# Substitutions in a minibinder against a plant inosine triphosphate pyrophosphatase

The starting design is an 88-residue helical minibinder that lays its third helix along a largely hydrophobic surface of inosine triphosphate pyrophosphatase from flowering plants (Mesangiospermae). All structures and binding outcomes described here are computed predictions, not experimental measurements.

Target sequence: MSGGYPPSPSSLPSQSSPSGNEEAMRVLTRPVTFVTGNAKKLEEVRAILGNSIPFQSLRLDLPELQGEPEEISKGKARLAATEVNGPVLVEDTCLCFNALNGLPGKIRKWFLQKIGHEGLNNLLMAYEDKSAYAACVFSLALGPNTEPLTFVGKTMVNFCAL

Starting design: DDEDEEEDEEALEEMMNIVKETPEYQELDPEEKKLFMIQLAILILIAKEMGTFDFNSKKIRKLLKSPEGRRLLRRIVRKVRRYLRKRR

Here is the predicted structure of the unmutated complex.
Amino acid sequence: MSGGYPPSPSSLPSQSSPSGNEEAMRVLTRPVTFVTGNAKKLEEVRAILGNSIPFQSLRLDLPELQGEPEEISKGKARLAATEVNGPVLVEDTCLCFNALNGLPGKIRKWFLQKIGHEGLNNLLMAYEDKSAYAACVFSLALGPNTEPLTFVGKTMVNFCAL
Amino acid sequence: DDEDEEEDEEALEEMMNIVKETPEYQELDPEEKKLFMIQLAILILIAKEMGTFDFNSKKIRKLLKSPEGRRLLRRIVRKVRRYLRKRR
Repeated sequence: MSGGYPPSPSSLPSQSSPSGNEEAMRVLTRPVTFVTGNAKKLEEVRAILGNSIPFQSLRLDLPELQGEPEEISKGKARLAATEVNGPVLVEDTCLCFNALNGLPGKIRKWFLQKIGHEGLNNLLMAYEDKSAYAACVFSLALGPNTEPLTFVGKTMVNFCAL
Repeated sequence: DDEDEEEDEEALEEMMNIVKETPEYQELDPEEKKLFMIQLAILILIAKEMGTFDFNSKKIRKLLKSPEGRRLLRRIVRKVRRYLRKRR
């Protein structure tokens, strides 16, 4: 929405305008907030974007969600965009065992903290399929009530070598 | 390792400068340029996290000058424009 100069009456099927659409301006006029507590990831984004794009970081106390990686990431982006009232970028990394149908997923850090690499390996010993993959998921939301755009990278990992 | 990270930052900066000189980037309007750079950054970060990105500046320059590298940039442009059509 578009809203720079919208006529309120729907006199024509033509679409206007960007003024009520502060959403389009979010990339142009407001900083994108990278929601992270990871200083190394913040530095990496700064190195790539430089000073050509308004950019800031913020640590938010958001609920930990579990579910499919893309849906978790979109949910996090929606919550963050509402909290910031502006454009956001969120990131999560999931560890997924095929024998466990993608678990532990996003809560992998909790599992590692509680039972360690050995504990996770022990879970897999009950299954013939030892394969795993890591999923790195980013979601960009241009503002509150906007549909996030999600990017996913997956790679097979040998968890025993981790 | 600290030296590897400084070399990576210099290579990234050079890569971004090369990308900004391409026709694919230069024909974009300001809103498109910003979204393009954000998407490119996301793809690079994903590749780094997955261990599939080599921060060798010679390889990066060769890729960006290759037909394959330009196809990648045009793919990003198409995604940027598709997303913005939904907002405009």

One side of the site is a target helix bearing K41, E44, V45, I48 and L49. Binder A41, I44 and L45 rest against it, supported by L12 and M16 from helix 1, while binder K48 and E49 form salt bridges with target E44 and K41, respectively. The other side is built from strands that present target L89, C136, F138, L140 and F151 to binder I38, Q39, I42, I46 and M50. At the margin, Y83 in binder helix 5 meets target L142 and L149.

Each design is made from, and compared with, the best design so far, termed the incumbent. Substitutions always refer to the binder.

## 1. A41Y

A41Y is predicted to weaken binding and is not kept. The original alanine, in helix 3, fits against target I48 and L49. No reliable pose emerges for the tyrosine variant, so its contacts are unknown, but a phenol ring is probably too large for a space occupied by a methyl group.

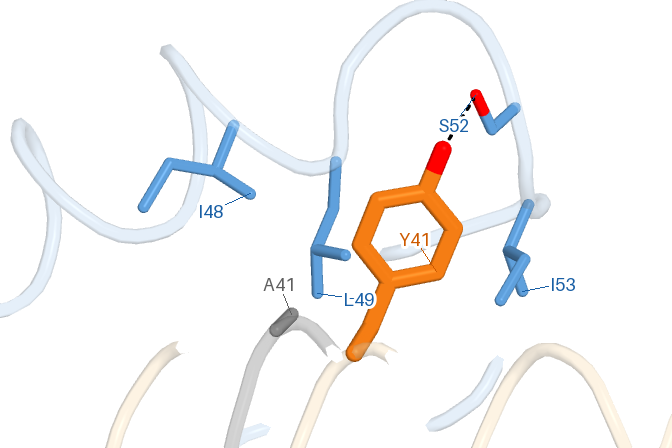
Binder A41Y beside target I48, L49, S52 and I53, with the old side chain in gray, the new one in orange and target residues in blue. Throughout, dashed lines are the polar contacts of just the one model drawn; a bond that most other predictions lack is treated as absent in the text.

## 2. I38F

The I38F design ranks worse than the starting design, which remains the incumbent. Isoleucine at this helix 3 position lies against target I53 and L140, whereas the phenylalanine variant cannot be placed with confidence. Both side chains are hydrophobic, which suggests a problem with the size or flat shape of the ring.

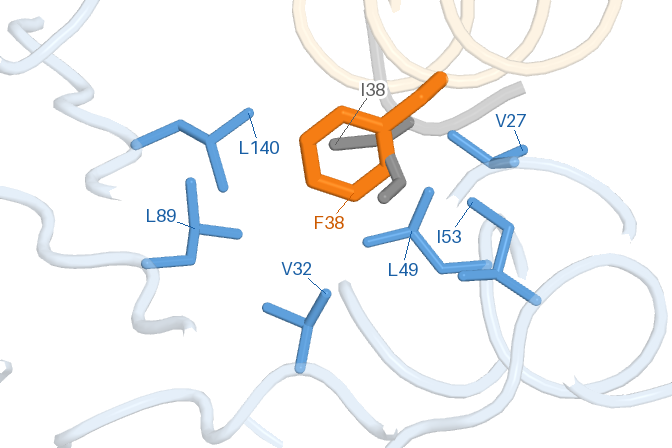
Binder I38F with target V27, V32, L49, I53, L89 and L140.

## 3. E9R+I42V+K48N+R88I

With E9R+I42V+K48N+R88I, predicted binding is weaker, and the set is discarded. In the incumbent, binder I42 contacts target L89, F138 and F151, and binder K48 pairs with target E44. Binder E9 only grazes target A47, and the terminal R88 has no lasting partner.

The variant has no dependable pose. Shortening a central hydrophobic side chain and removing a salt bridge are both plausible costs, but the effects of the four substitutions cannot be separated.

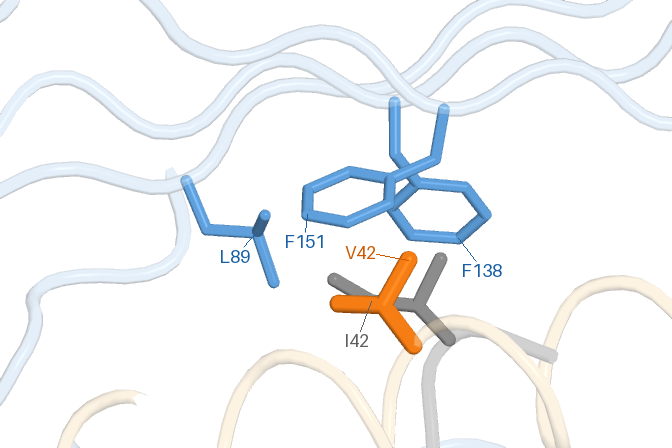
Binder I42V with target L89, F138 and F151.

## 4. L45M

L45M improves predicted binding, and this design becomes the incumbent. The leucine in helix 3 touches E44, V45 and I48 on the target helix and F138 on a target strand. Methionine retains these contacts and also reaches target K41. Its longer, unbranched side chain may adapt better to the space between helix and strands while keeping it nonpolar.

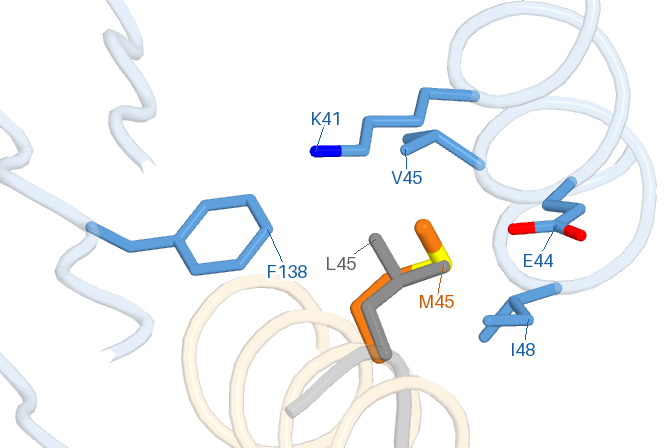
Binder L45M among target K41, E44, V45, I48 and F138.

## 5. M37L

Predicted binding is essentially unchanged by M37L, so methionine stays. This helix 3 residue only brushes target L49 and I53, and leucine makes similarly faint contact with them and with target S52. Exchanging one nonpolar side chain for another seems to matter little at so loosely engaged a position.

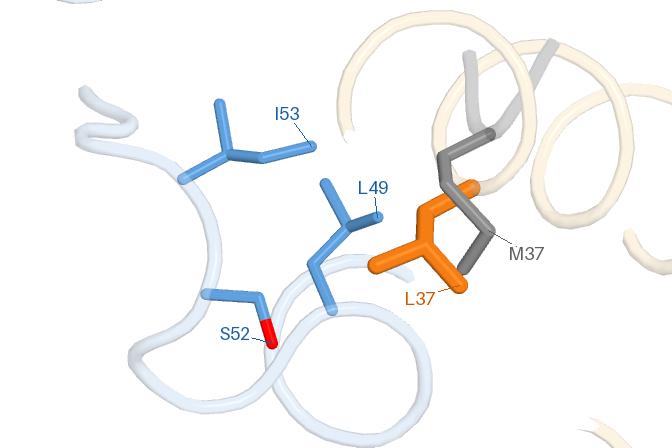
Binder M37L near target L49, S52 and I53.

## 6. Y83E

Y83E is predicted to strengthen binding and is carried forward with L45M. The tyrosine in helix 5 lies against target L142 and L149 and hydrogen-bonds to the backbone of target E147. Glutamate keeps only the L149 contact.

New interactions appear along helix 3, however: binder L35 meets target L142, binder M37 meets target S52, and the backbone of binder M50 hydrogen-bonds to target T155. Removing the ring may let the main binding helix settle more favorably, outweighing the local losses.

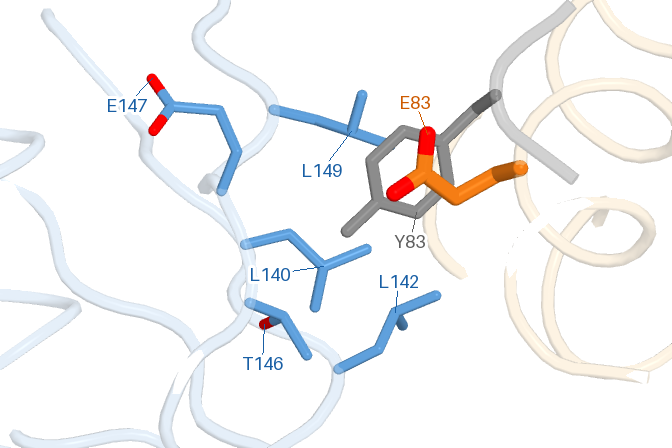
Binder Y83E with target L140, L142, T146, E147 and L149.

## 7. K20R+I38V+I42V+K48R

Predicted affinity is far lower for K20R+I38V+I42V+K48R, and the incumbent stands. Binder R20 preserves the lysine's hydrogen bond to target S52, and binder V42 has the same partners as the isoleucine. Binder V38 keeps target L140 but exchanges I53 for L49, while binder R48 touches target E44 without the former salt bridge. Elsewhere, binder E31 gains a salt bridge to target R26, and binder R87 trades contact with target L142 for a hydrogen bond to the E147 backbone.

The smaller valines may underfill the hydrophobic center, and the lost ion pair may add to the cost, although no single substitution can be blamed.

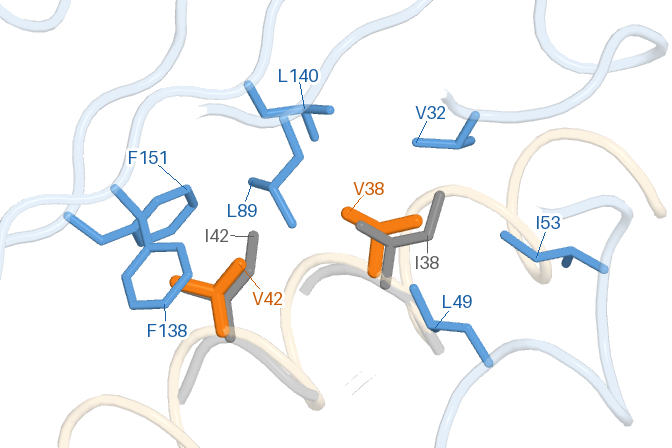
Binder I38V and I42V with target V32, L49, I53, L89, F138, L140 and F151.

## 8. L43M

The L43M design ranks about level with the incumbent and is not adopted. Leucine here, in helix 3, only skims target F151, and methionine makes no persistent target contact. Binder R88 picks up target M25, while binder E31, L35 and M50 lose their respective interactions with target V27, L142 and T155, in the last case the backbone hydrogen bond. Position 43 itself appears to contribute little to the interface.

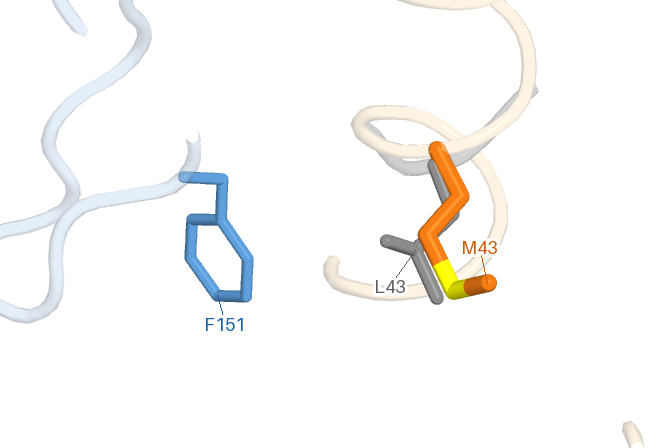
Binder L43M beside target F151.

## 9. K48I+E49L+L84F+R88Y

The combination K48I+E49L+L84F+R88Y reduces predicted binding and is dropped. In helix 3, I48 loses the salt bridge to target E44 and finds no replacement, while binder L49 keeps target C136 and adds F138. Near the binder's C terminus, position 84 moves from target V27 to L28, and Y88 reaches target N21.

The pose also shifts, with losses that include the contact of binder M45 with target E44 and the hydrogen bond to target T155. The added hydrophobic surface apparently fails to compensate, but the individual contributions are unresolved.

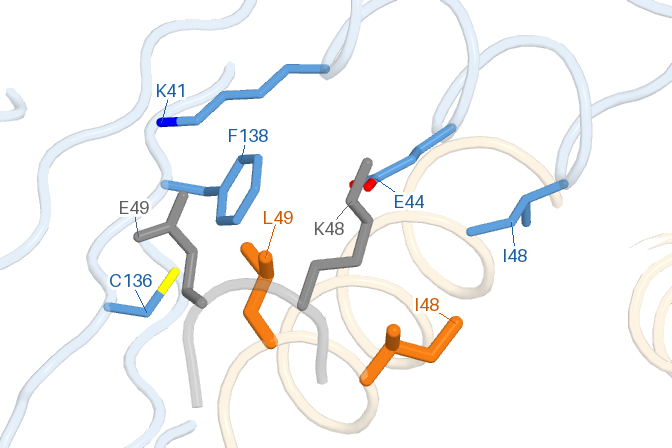
Binder E49L and K48I with target K41, E44, I48, C136 and F138.

## 10. A41Y

On the L45M+Y83E background, A41Y makes predicted binding far weaker, and alanine is retained. As in design 1, a residue tucked against target I48 and L49 is replaced and no trustworthy pose results. Seeing this in both backgrounds supports the inference that the two helices approach too closely here to admit a tyrosine.

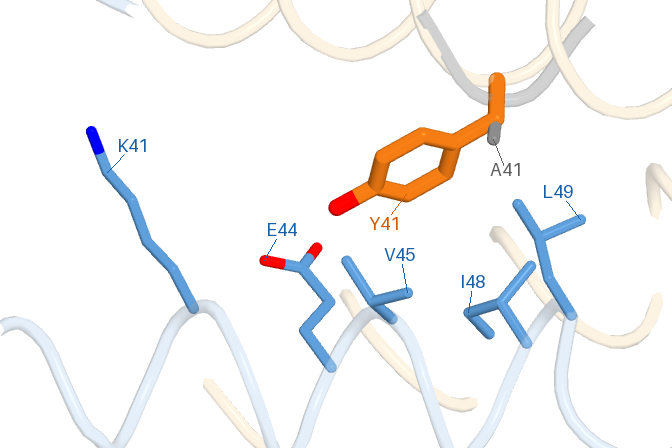
Binder A41Y with target K41, E44, V45, I48 and L49.

## 11. E49A

E49A ranks worse than the incumbent and is not carried forward. Both glutamate and alanine at this helix 3 position touch target C136; the starting design's salt bridge to target K41 is already absent in the incumbent. The losses occur elsewhere, in the backbone hydrogen bond from binder M50 to target T155 and the contact of binder L84 with target V27. The longer side chain may help seat the helix, though its own contacts do not explain the result.

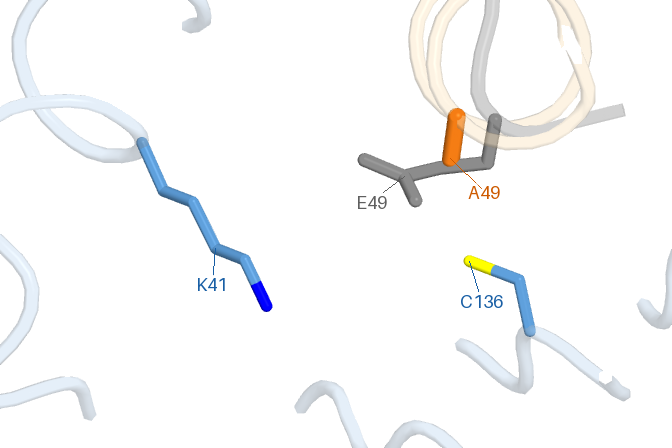
Binder E49A with target K41 and C136.

## 12. E9F

Predicted affinity is higher with E9F, which joins L45M and Y83E in the incumbent. The glutamate in helix 1 has no stable contact with the target, whereas phenylalanine lies across target E43, E44 and A47. Binder E5 also gains a salt bridge to target K40 and binder K48 packs against target E44, although binder E31 leaves target V27.

The ring probably anchors helix 1 by covering the alanine and the aliphatic parts of the target glutamates. Removing a negative charge near this acidic patch may also help.

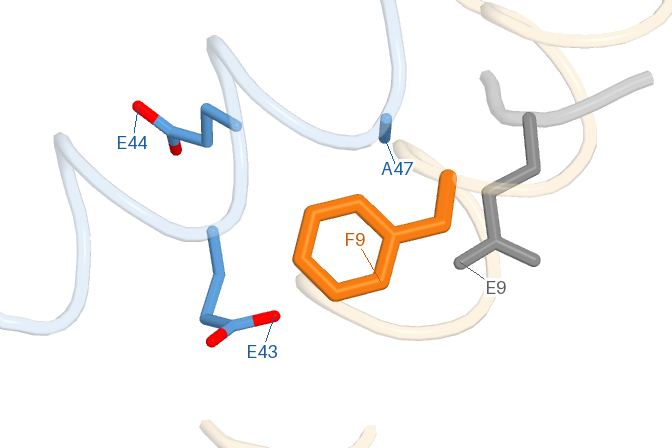
Binder E9F with target E43, E44 and A47.

## 13. E83F

E83F is predicted to weaken binding greatly, so glutamate remains. Phenylalanine keeps the contact with target L149 and adds L142, much as the original tyrosine did. Over in helix 1, however, binder E5 loses its salt bridge to target K40, and binder F9 loses target E43 and E44. Together with design 6, this suggests that an aromatic ring at position 83 gains local contact at the expense of how the whole binder sits.

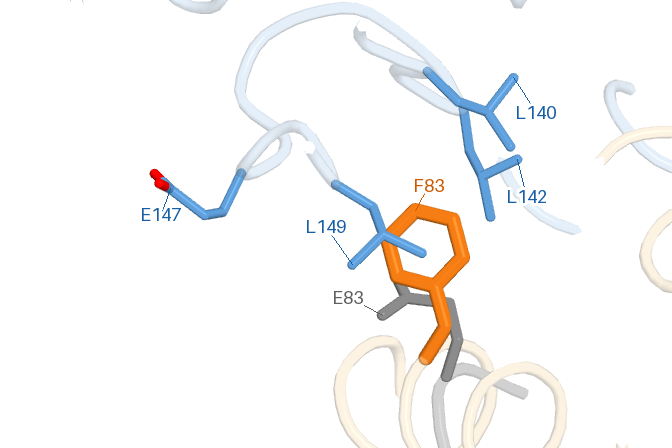
Binder E83F with target L140, L142, E147 and L149.

## 14. M50L

M50L leaves predicted binding about the same, and the incumbent is kept. Late in helix 3, methionine covers target C136, G153, K154 and T155; leucine covers these and A134 as well. Binder I46 gains target C136, and binder E49 hydrogen-bonds to target T93 but approaches the like charge of target E91. Binder K20 and M37 both lose their interactions with target S52. The gains and losses appear to cancel.

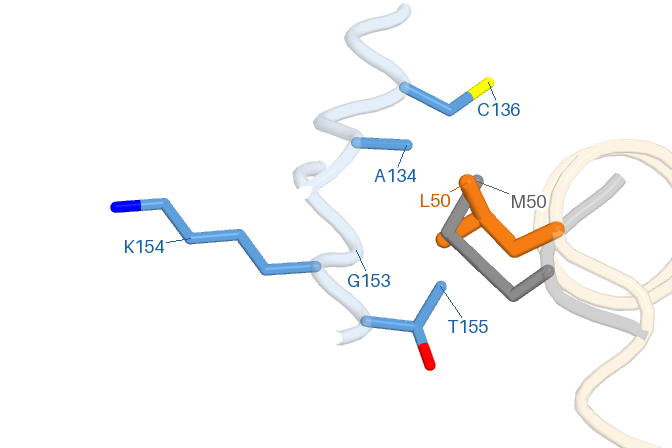
Binder M50L with target A134, C136, G153, K154 and T155.

## 15. Q39I+M50L+L63F+R87L

For Q39I+M50L+L63F+R87L, predicted binding is stronger, and all four substitutions are kept. Binder I39 contacts target F151 as the glutamine did, now with a wholly nonpolar side chain. Binder L50 again adds target A134, and position 63 in helix 4 makes no steady target contact with either residue. In helix 5, L87 keeps target L142 and exchanges T146 for V27. Among other adjustments, binder M37 moves from target S52 to I53, and binder I46 from target V152 to C136.

Because M50L alone is neutral, the gain probably requires at least one of the other substitutions. Better hydrophobic matching at positions 39 and 87 is plausible, but neither is tested separately.

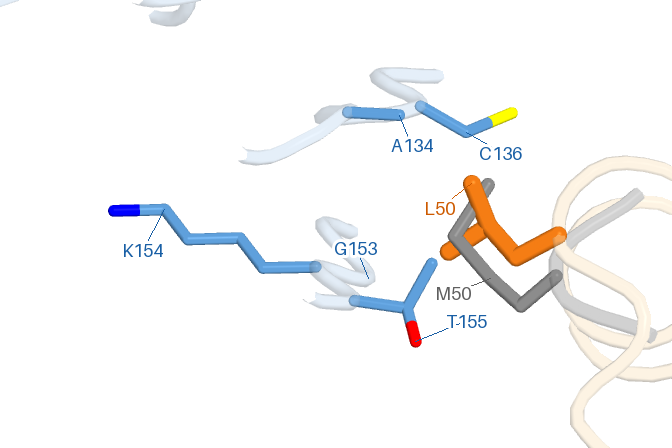
Binder M50L, one of this design's substitutions, with target A134, C136, G153, K154 and T155.

## The resulting design and what the target favors

Design 15 is the best overall and ranks far better than the starting design, with a confidently predicted interface. It carries E9F+Q39I+L45M+M50L+L63F+Y83E+R87L.

Final design: DDEDEEEDFEALEEMMNIVKETPEYQELDPEEKKLFMIILAILIMIAKELGTFDFNSKKIRKFLKSPEGRRLLRRIVRKVRRELRKLR

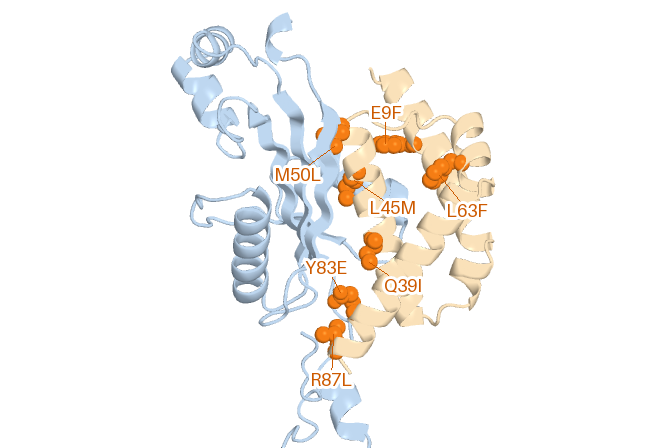
The whole final complex, with the target in pale blue, the binder in pale orange and side chains that differ from the start as orange spheres.

The predictions favor a binder whose central helix presents closely fitted aliphatic side chains to the target's helix and strands. Binder I38, I42 and I46 cover the surface around target L89, F138, L140 and F151, a small A41 faces target I48 and L49, and methionine is preferred to leucine at position 45. Methionine and leucine serve about equally at binder positions 37, 43 and 50.

Around this core, the predictions favor phenylalanine over glutamate at binder position 9, glutamate over an aromatic residue at 83, and glutamate over alanine at 49. Nonpolar residues at 39 and 87, and retention of binder K48 opposite target E44, are supported only by designs with several substitutions.

The changes to avoid are aromatic rings at binder positions 38, 41 and 83 and, less certainly, shortening I38 and I42 to valine. Added hydrophobic contact appears to raise predicted affinity only where it leaves the rest of the binder well seated.